Changing a minibinder against a cupin domain-containing protein

The target was a cupin domain-containing protein from Actinomycetes.

Target sequence: MAESDAPLTEADIPALLQEIERLHHRDDQHVEEKHLVSHSSDALWLRGNTGNPSHIGMMRHVPMKTAEFALQMIPGHSATDLQRHVHESVHYVIRGTGWSEIGDQTVPWGPGDFIYTPPWIWHRHYAGDTDVDILIVENSRLLNLLDAGMRDTRGSVSFVDEFGSANSR

Starting binder sequence: RMQIVLILAQILIANGFDEDDPEFRELRKASRKYFRAKYSDDDDSSSDDIKAAFRAALRALLRAIRRILRERRERNS

Structures and binding outcomes alike were computed predictions, with no experimental measurements behind them.

1. The first design changed the binder by Leu8Ile + Arg28Ala + Phe35Leu. Binder Leu8 had rested against target Ile13 and Leu17, Arg28 had lain along target residues 145 to 147 and hydrogen-bonded to the Leu145 backbone, and Phe35 had covered target Val86, Leu143 and Ala148. Predicted affinity was lower than for the starting binder, which remained the current lead. No reliable binding arrangement emerged, though shortening Arg28 and Phe35 may have cost useful packing.

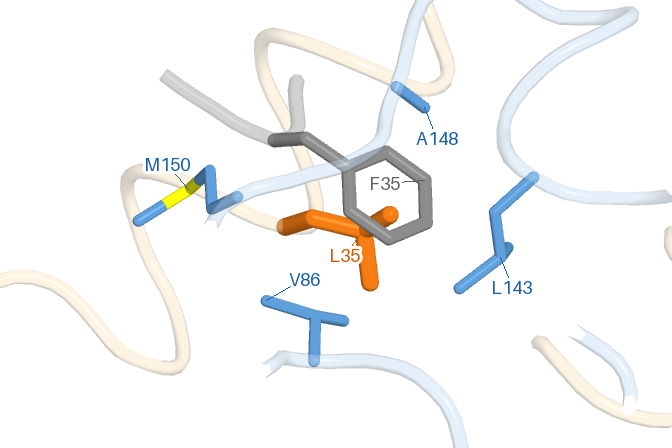
Phe35Leu beside target Val86, Leu143 and Ala148, with the old side chain gray, the new one orange and target residues blue. These views use one predicted model apiece and draw its polar contacts as dashes; the text counts only contacts that most of the models share.

2. Leu8Tyr + Arg28His again replaced the binder residues facing target Ile13 and Leu17 and target residues 145 to 147. This design was expected to be a much weaker binder. Its placement was uncertain; tyrosine may have crowded the target helix, or histidine may have lacked arginine's reach.

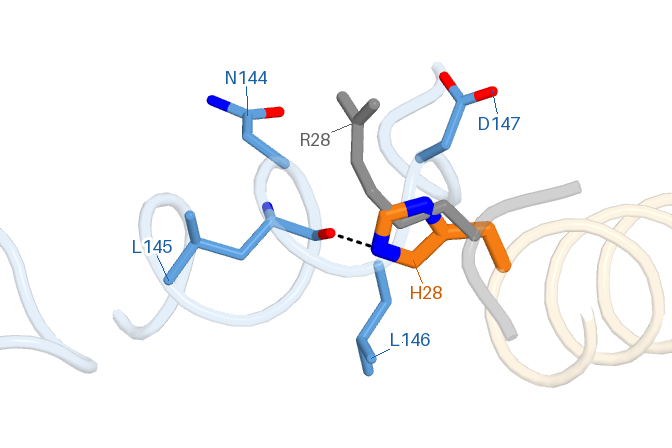
Arg28His beside target Leu145, Leu146 and Asp147.

3. In Gln3Glu + Leu6Pro + Phe35Trp, the glutamine had grazed target Glu88, the leucine had met target Leu142, and the phenylalanine had covered the patch around target Val86. The changes were expected to reduce affinity. New contacts could not be assigned, but proline can disrupt a helix, and tryptophan may have been too bulky.

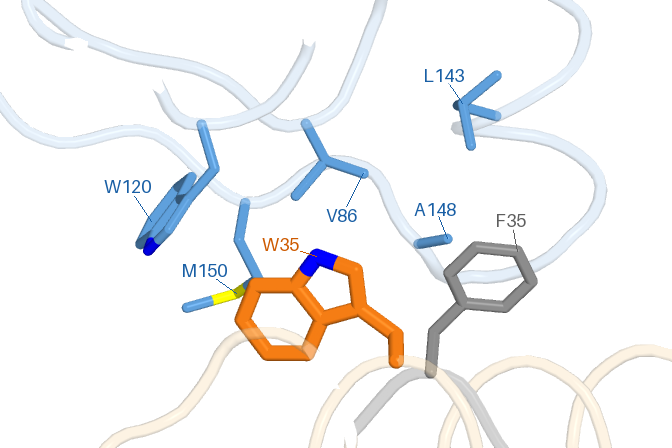
Phe35Trp among target Val86, Trp120, Leu143 and Ala148.

4. Ile4Lys + Ser31Thr altered a first-helix residue that had brushed target Ile13 and a second-helix residue lying against target Leu146. Predicted affinity was higher, and this design became the current lead. Lys4 formed a salt bridge with target Glu10, Thr31 hydrogen-bonded to the backbone of target Leu146, and binder Phe24 gained packing against that leucine. Either new polar contact could have helped.

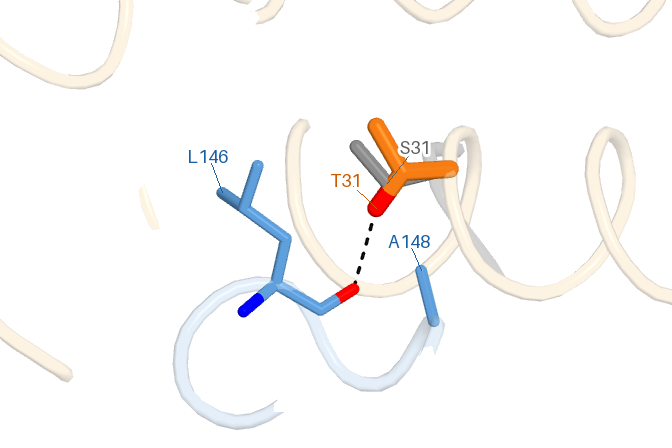
Ser31Thr beside target Leu146 and Ala148.

5. Leu6Ala + Arg28His changed the binder's contacts with target Leu142 and with target residues 145 to 147, respectively. Predicted affinity was far lower, and the complex could not be modelled reliably. A second large loss involving His28 cast suspicion on it, although alanine also removed hydrophobic surface.

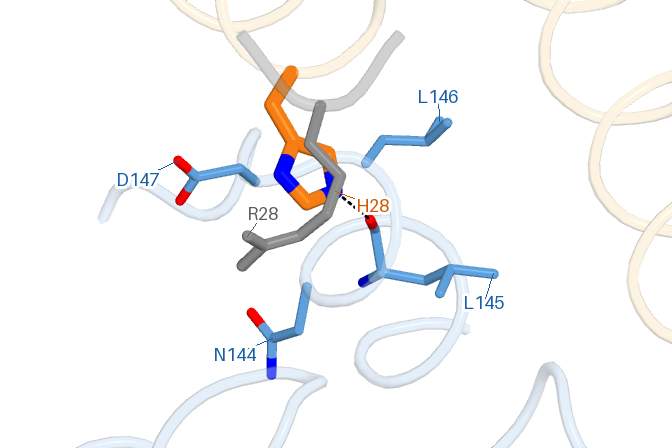
Arg28His near target Asn144, Leu145, Leu146 and Asp147.

6. Leu6Glu + Leu8Val replaced first-helix leucines, the former against target Leu142 and the latter against target Ile13 and Leu17. The pair was expected to reduce affinity sharply. No dependable structure resulted. A charge would probably sit poorly beside target Leu142, and valine may have been too short to reach its neighbors.

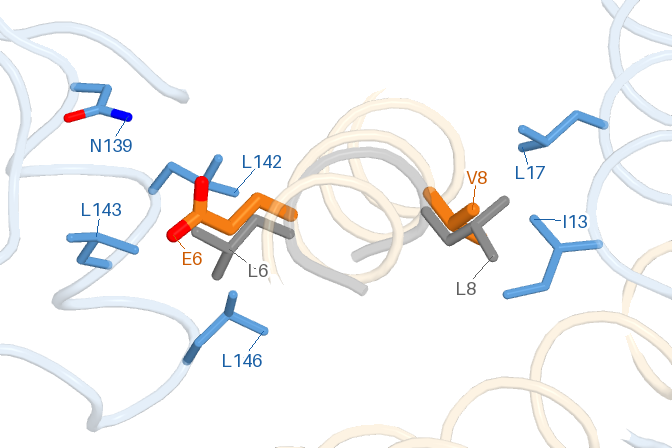
Leu6Glu + Leu8Val with target Ile13, Leu17 and Leu142.

7. Next came Gln10His + Ile13Glu. Binder Gln10 had hydrogen-bonded to target Thr66 and touched Leu142, while binder Ile13 had nestled among target Lys65, Thr66 and Leu145. A much weaker binder was predicted, with no clear position on the target. Burying glutamate in place of a hydrophobic side chain was a plausible cause, though histidine may have contributed.

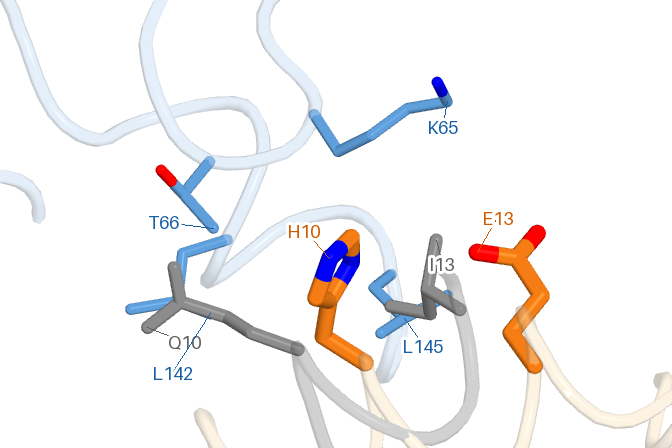
Gln10His + Ile13Glu with target Lys65, Thr66, Leu142 and Leu145.

8. In Leu27Ile + Thr31Met + Leu69Phe, binder Leu27 and Thr31 had both engaged target Leu146, and third-helix Leu69 had met target Glu19 and Ile20. Predicted affinity was lower. Ile27 only grazed target Leu146, Met31 packed there without the hydrogen bond, and Phe69 lay against target Ile20 and Leu23. A looser hold around target Leu146 may have been responsible, as may the bulky ring.

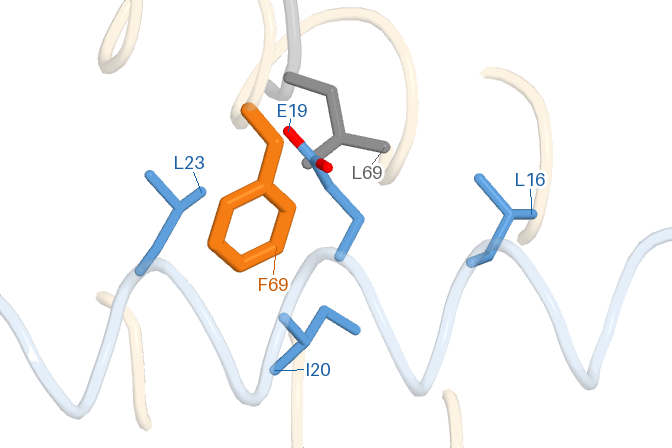
Leu69Phe beside target Leu16, Glu19, Ile20 and Leu23.

9. The next design carried Ala9Gly + Asp41Glu + Arg73Glu. Binder Ala9 had touched target Leu146, Asp41 had paired with target Arg84, and Arg73 had formed salt bridges with target Glu3 and Glu19. The combination was expected to reduce affinity. Glu41 kept its salt bridge, but Gly9 made little contact, Glu73 had no lasting partner, and binder Thr31 lost its hydrogen bond. Reversing a charge near target glutamates probably hurt, and glycine may have loosened the helix.

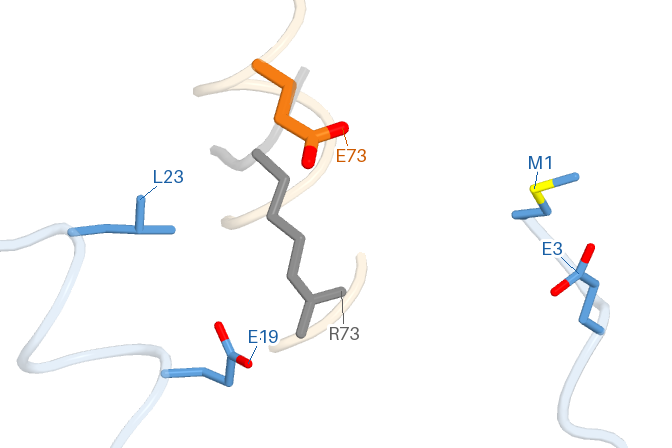
Arg73Glu near target Glu3, Glu19 and Leu23.

10. Ile13Leu + Arg36Phe replaced the binder isoleucine among target Lys65, Thr66 and Leu145 and an arginine that had scarcely reached target Met150. Predicted affinity was much lower. With no trustworthy arrangement to inspect, the cause stayed unclear: isoleucine's shape may have mattered, or the new ring may have interfered.

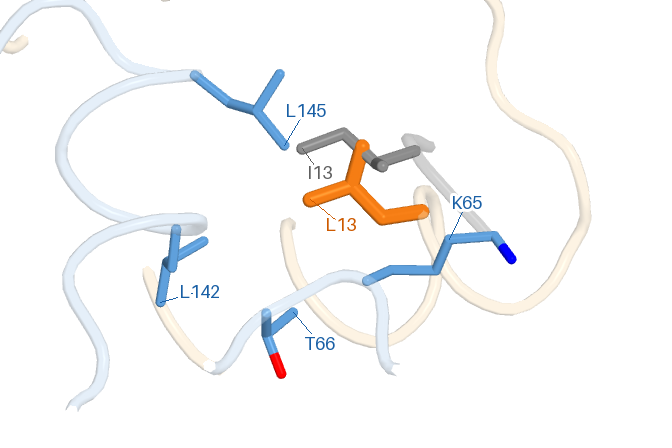
Ile13Leu among target Lys65, Thr66, Leu142 and Leu145.

11. Ile13Lys changed only that same binder isoleucine, beside target Lys65, Thr66 and Leu145. The design was expected to be a far weaker binder, showing that this position mattered by itself. New contacts were uncertain, but lysine presumably sacrificed hydrophobic packing and brought a like charge near target Lys65.

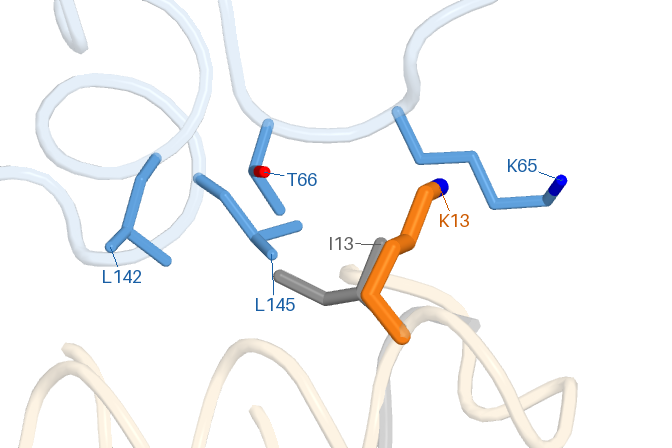
Ile13Lys among target Lys65, Thr66, Leu142 and Leu145.

12. Gln3Glu + Lys4Ile + Thr31Ala involved a glutamine with no regular target partner, the lysine paired with target Glu10, and the threonine bonded to target Leu146. Predicted affinity was lower. Binder Glu3 remained unengaged, Ile4 packed against target Ile13, and Ala31 merely brushed target Leu146 and Ala148. Added packing elsewhere apparently did not offset the lost polar contacts.

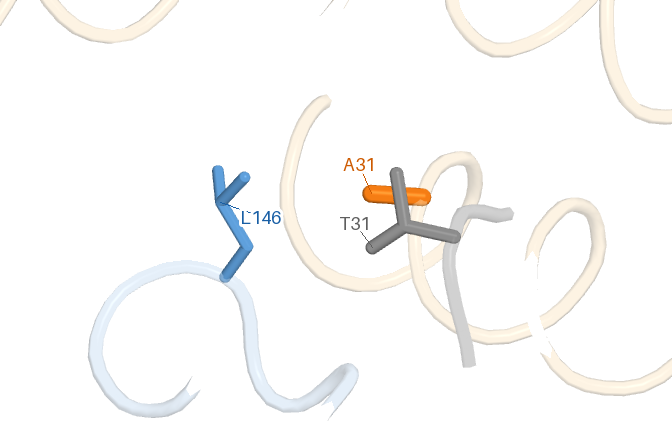
Thr31Ala beside target Leu146.

13. Arg72Phe replaced a third-helix arginine in light contact with target Leu23 and His24. This change was expected to reduce affinity. The ring settled against target Leu23 and Arg26, but binder Leu6 lost target Leu142 and binder Ile13 lost target Thr66. The local gain may have shifted the first helix away from its partners.

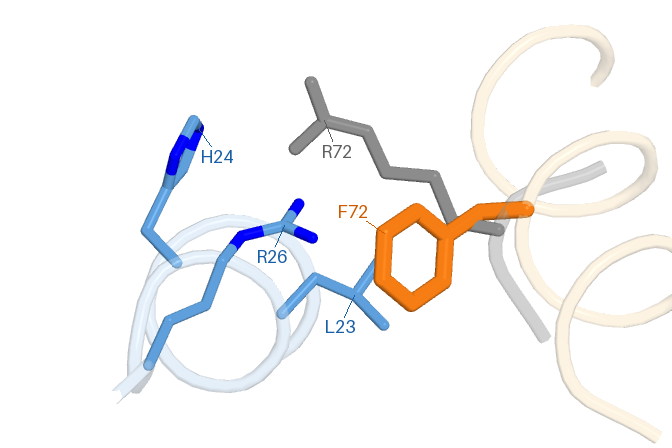
Arg72Phe beside target Leu23, His24 and Arg26.

14. Lys4Arg + Arg59Gln altered the partner of target Glu10 and a third-helix residue without persistent target contact. Predicted affinity was about the same, and the current lead was kept. Arg4 lay against target Ile13 without the salt bridge, while Gln59 hydrogen-bonded to the backbone of target Leu8. Either the effects cancelled or neither mattered much.

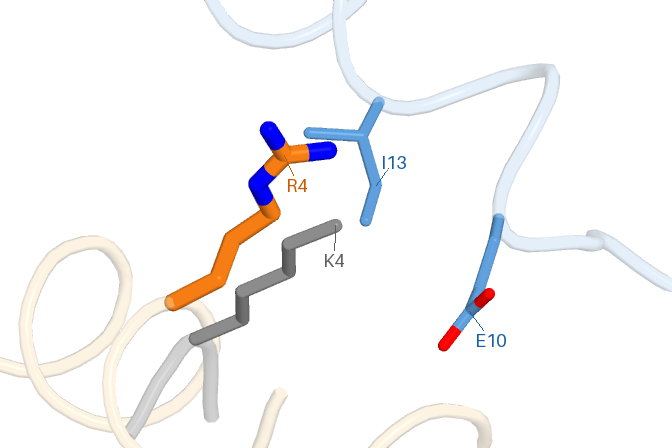
Lys4Arg beside target Glu10 and Ile13.

15. Leu69Ile moved the branch point of the binder side chain touching target Glu19 and Ile20. It was expected to enhance affinity and was carried into the current lead. Ile69 kept those neighbors and also reached target Leu16, suggesting a closer fit to the target helix without added bulk.

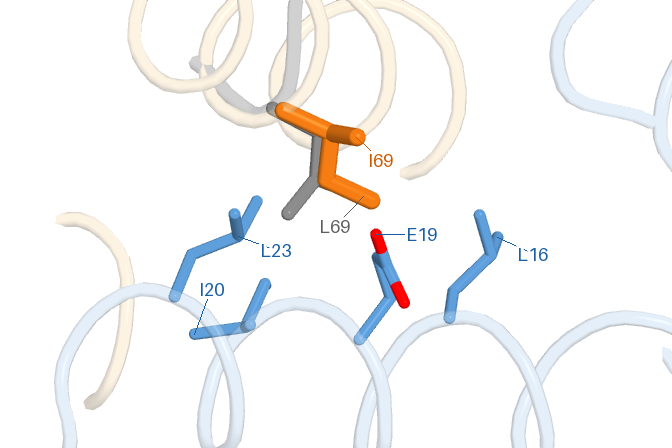
Leu69Ile beside target Leu16, Glu19, Ile20 and Leu23.

16. In Gln10Ser + Leu58Phe + Ile65Met, binder Gln10 had met target Leu142, Leu58 had met target Glu10, and Ile65 had met target Leu16 and Ile20. The design was expected to be a stronger binder and became the current lead. Phe58 additionally reached target Ile13, and Met65 reached target Leu17. Ser10 made only light contact, and the first helix lost some packing. Broader coverage of the target's hydrophobic helix face probably outweighed this, though no change was tested alone.

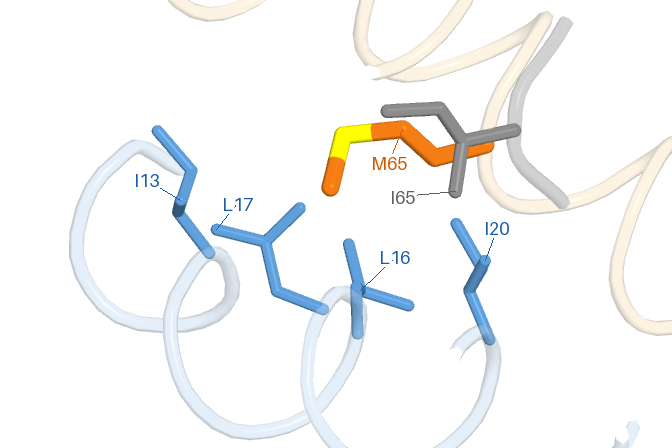
Ile65Met beside target Ile13, Leu16, Leu17 and Ile20.

17. Ile7Tyr + Arg59Gln + Arg72Leu replaced two binder residues lacking stable target partners, along with Arg72, which now touched target Leu23 and hydrogen-bonded to the target Ile20 backbone. Predicted affinity was essentially unchanged, so the current lead stood. Tyr7 found no partner, Gln59 bonded to the target Leu8 backbone, and Leu72 rested against target Leu23 and His24. Leucine's packing may have compensated for arginine's hydrogen bond.

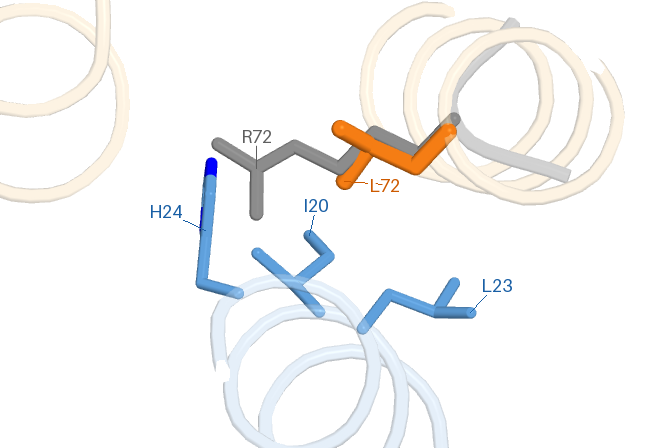
Arg72Leu beside target Ile20, Leu23 and His24.

18. Arg59Gln alone replaced the binder arginine that had no lasting target contact. It was expected to leave affinity about the same and was not retained. Gln59 again bonded to the target Leu8 backbone, while binder Asn76 lost its bond to the target Leu23 backbone, possibly an even trade.

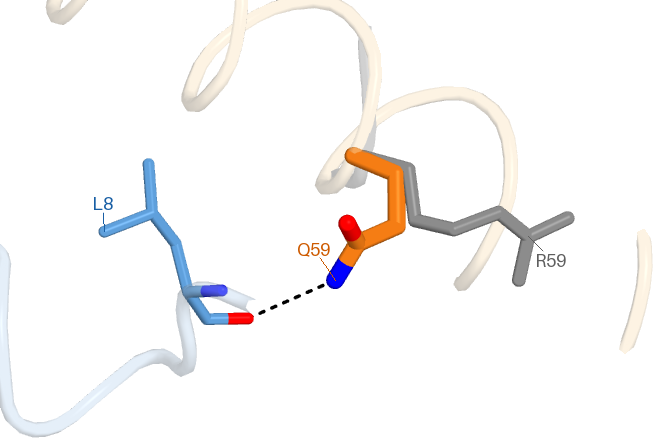
Arg59Gln beside target Leu8.

The best design overall was design 16, carrying Ile4Lys + Gln10Ser + Ser31Thr + Leu58Phe + Ile65Met + Leu69Ile. Its predicted affinity was far higher than that of the starting binder, and its interface was modelled with confidence.

Final binder sequence: RMQKVLILASILIANGFDEDDPEFRELRKATRKYFRAKYSDDDDSSSDDIKAAFRAAFRALLRAMRRIIRERRERNS

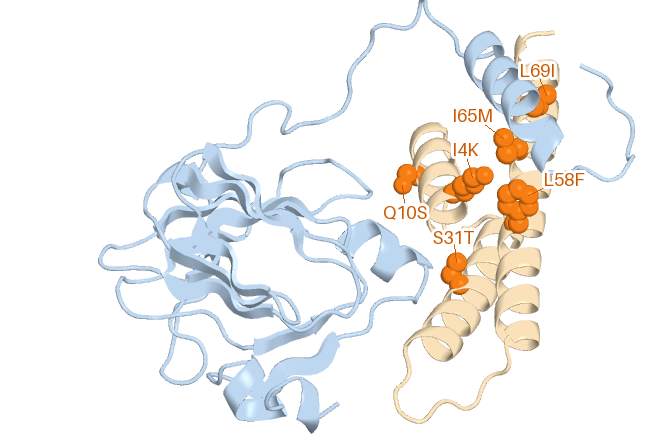
The whole final complex, with the target pale blue, the binder pale orange and side chains that differ from the start as orange spheres.

The predictions favored close hydrophobic coverage of the target helix bearing Ile13, Leu16, Leu17 and Ile20, supplied by binder Leu8, Phe58, Leu62, Met65 and Ile69. Among the retained changes, only Leu69Ile had its benefit isolated. Binder Lys4, Arg32, Arg70 and Arg73 paired with target Glu10, Asp147, Asp5 and Glu19, respectively, although designs 14 and 18 together suggested that the Lys4 salt bridge was replaceable.

Around target residues 142 to 148, the favored binder had leucines at 6 and 27, aromatic rings at 24 and 35, a long arginine at 28, and a threonine at 31 able to bond to the target backbone. Nearby, it kept isoleucine at 13 against target Lys65 and Thr66.

The predictions argued directly against lysine at binder position 13 and phenylalanine at 72. Less certainly, because the changes came in groups, they disfavored other replacements at 13, replacing binder Leu6, Leu8, Arg28 or Phe35, removing the hydroxyl at 31, and reversing the charge at 73.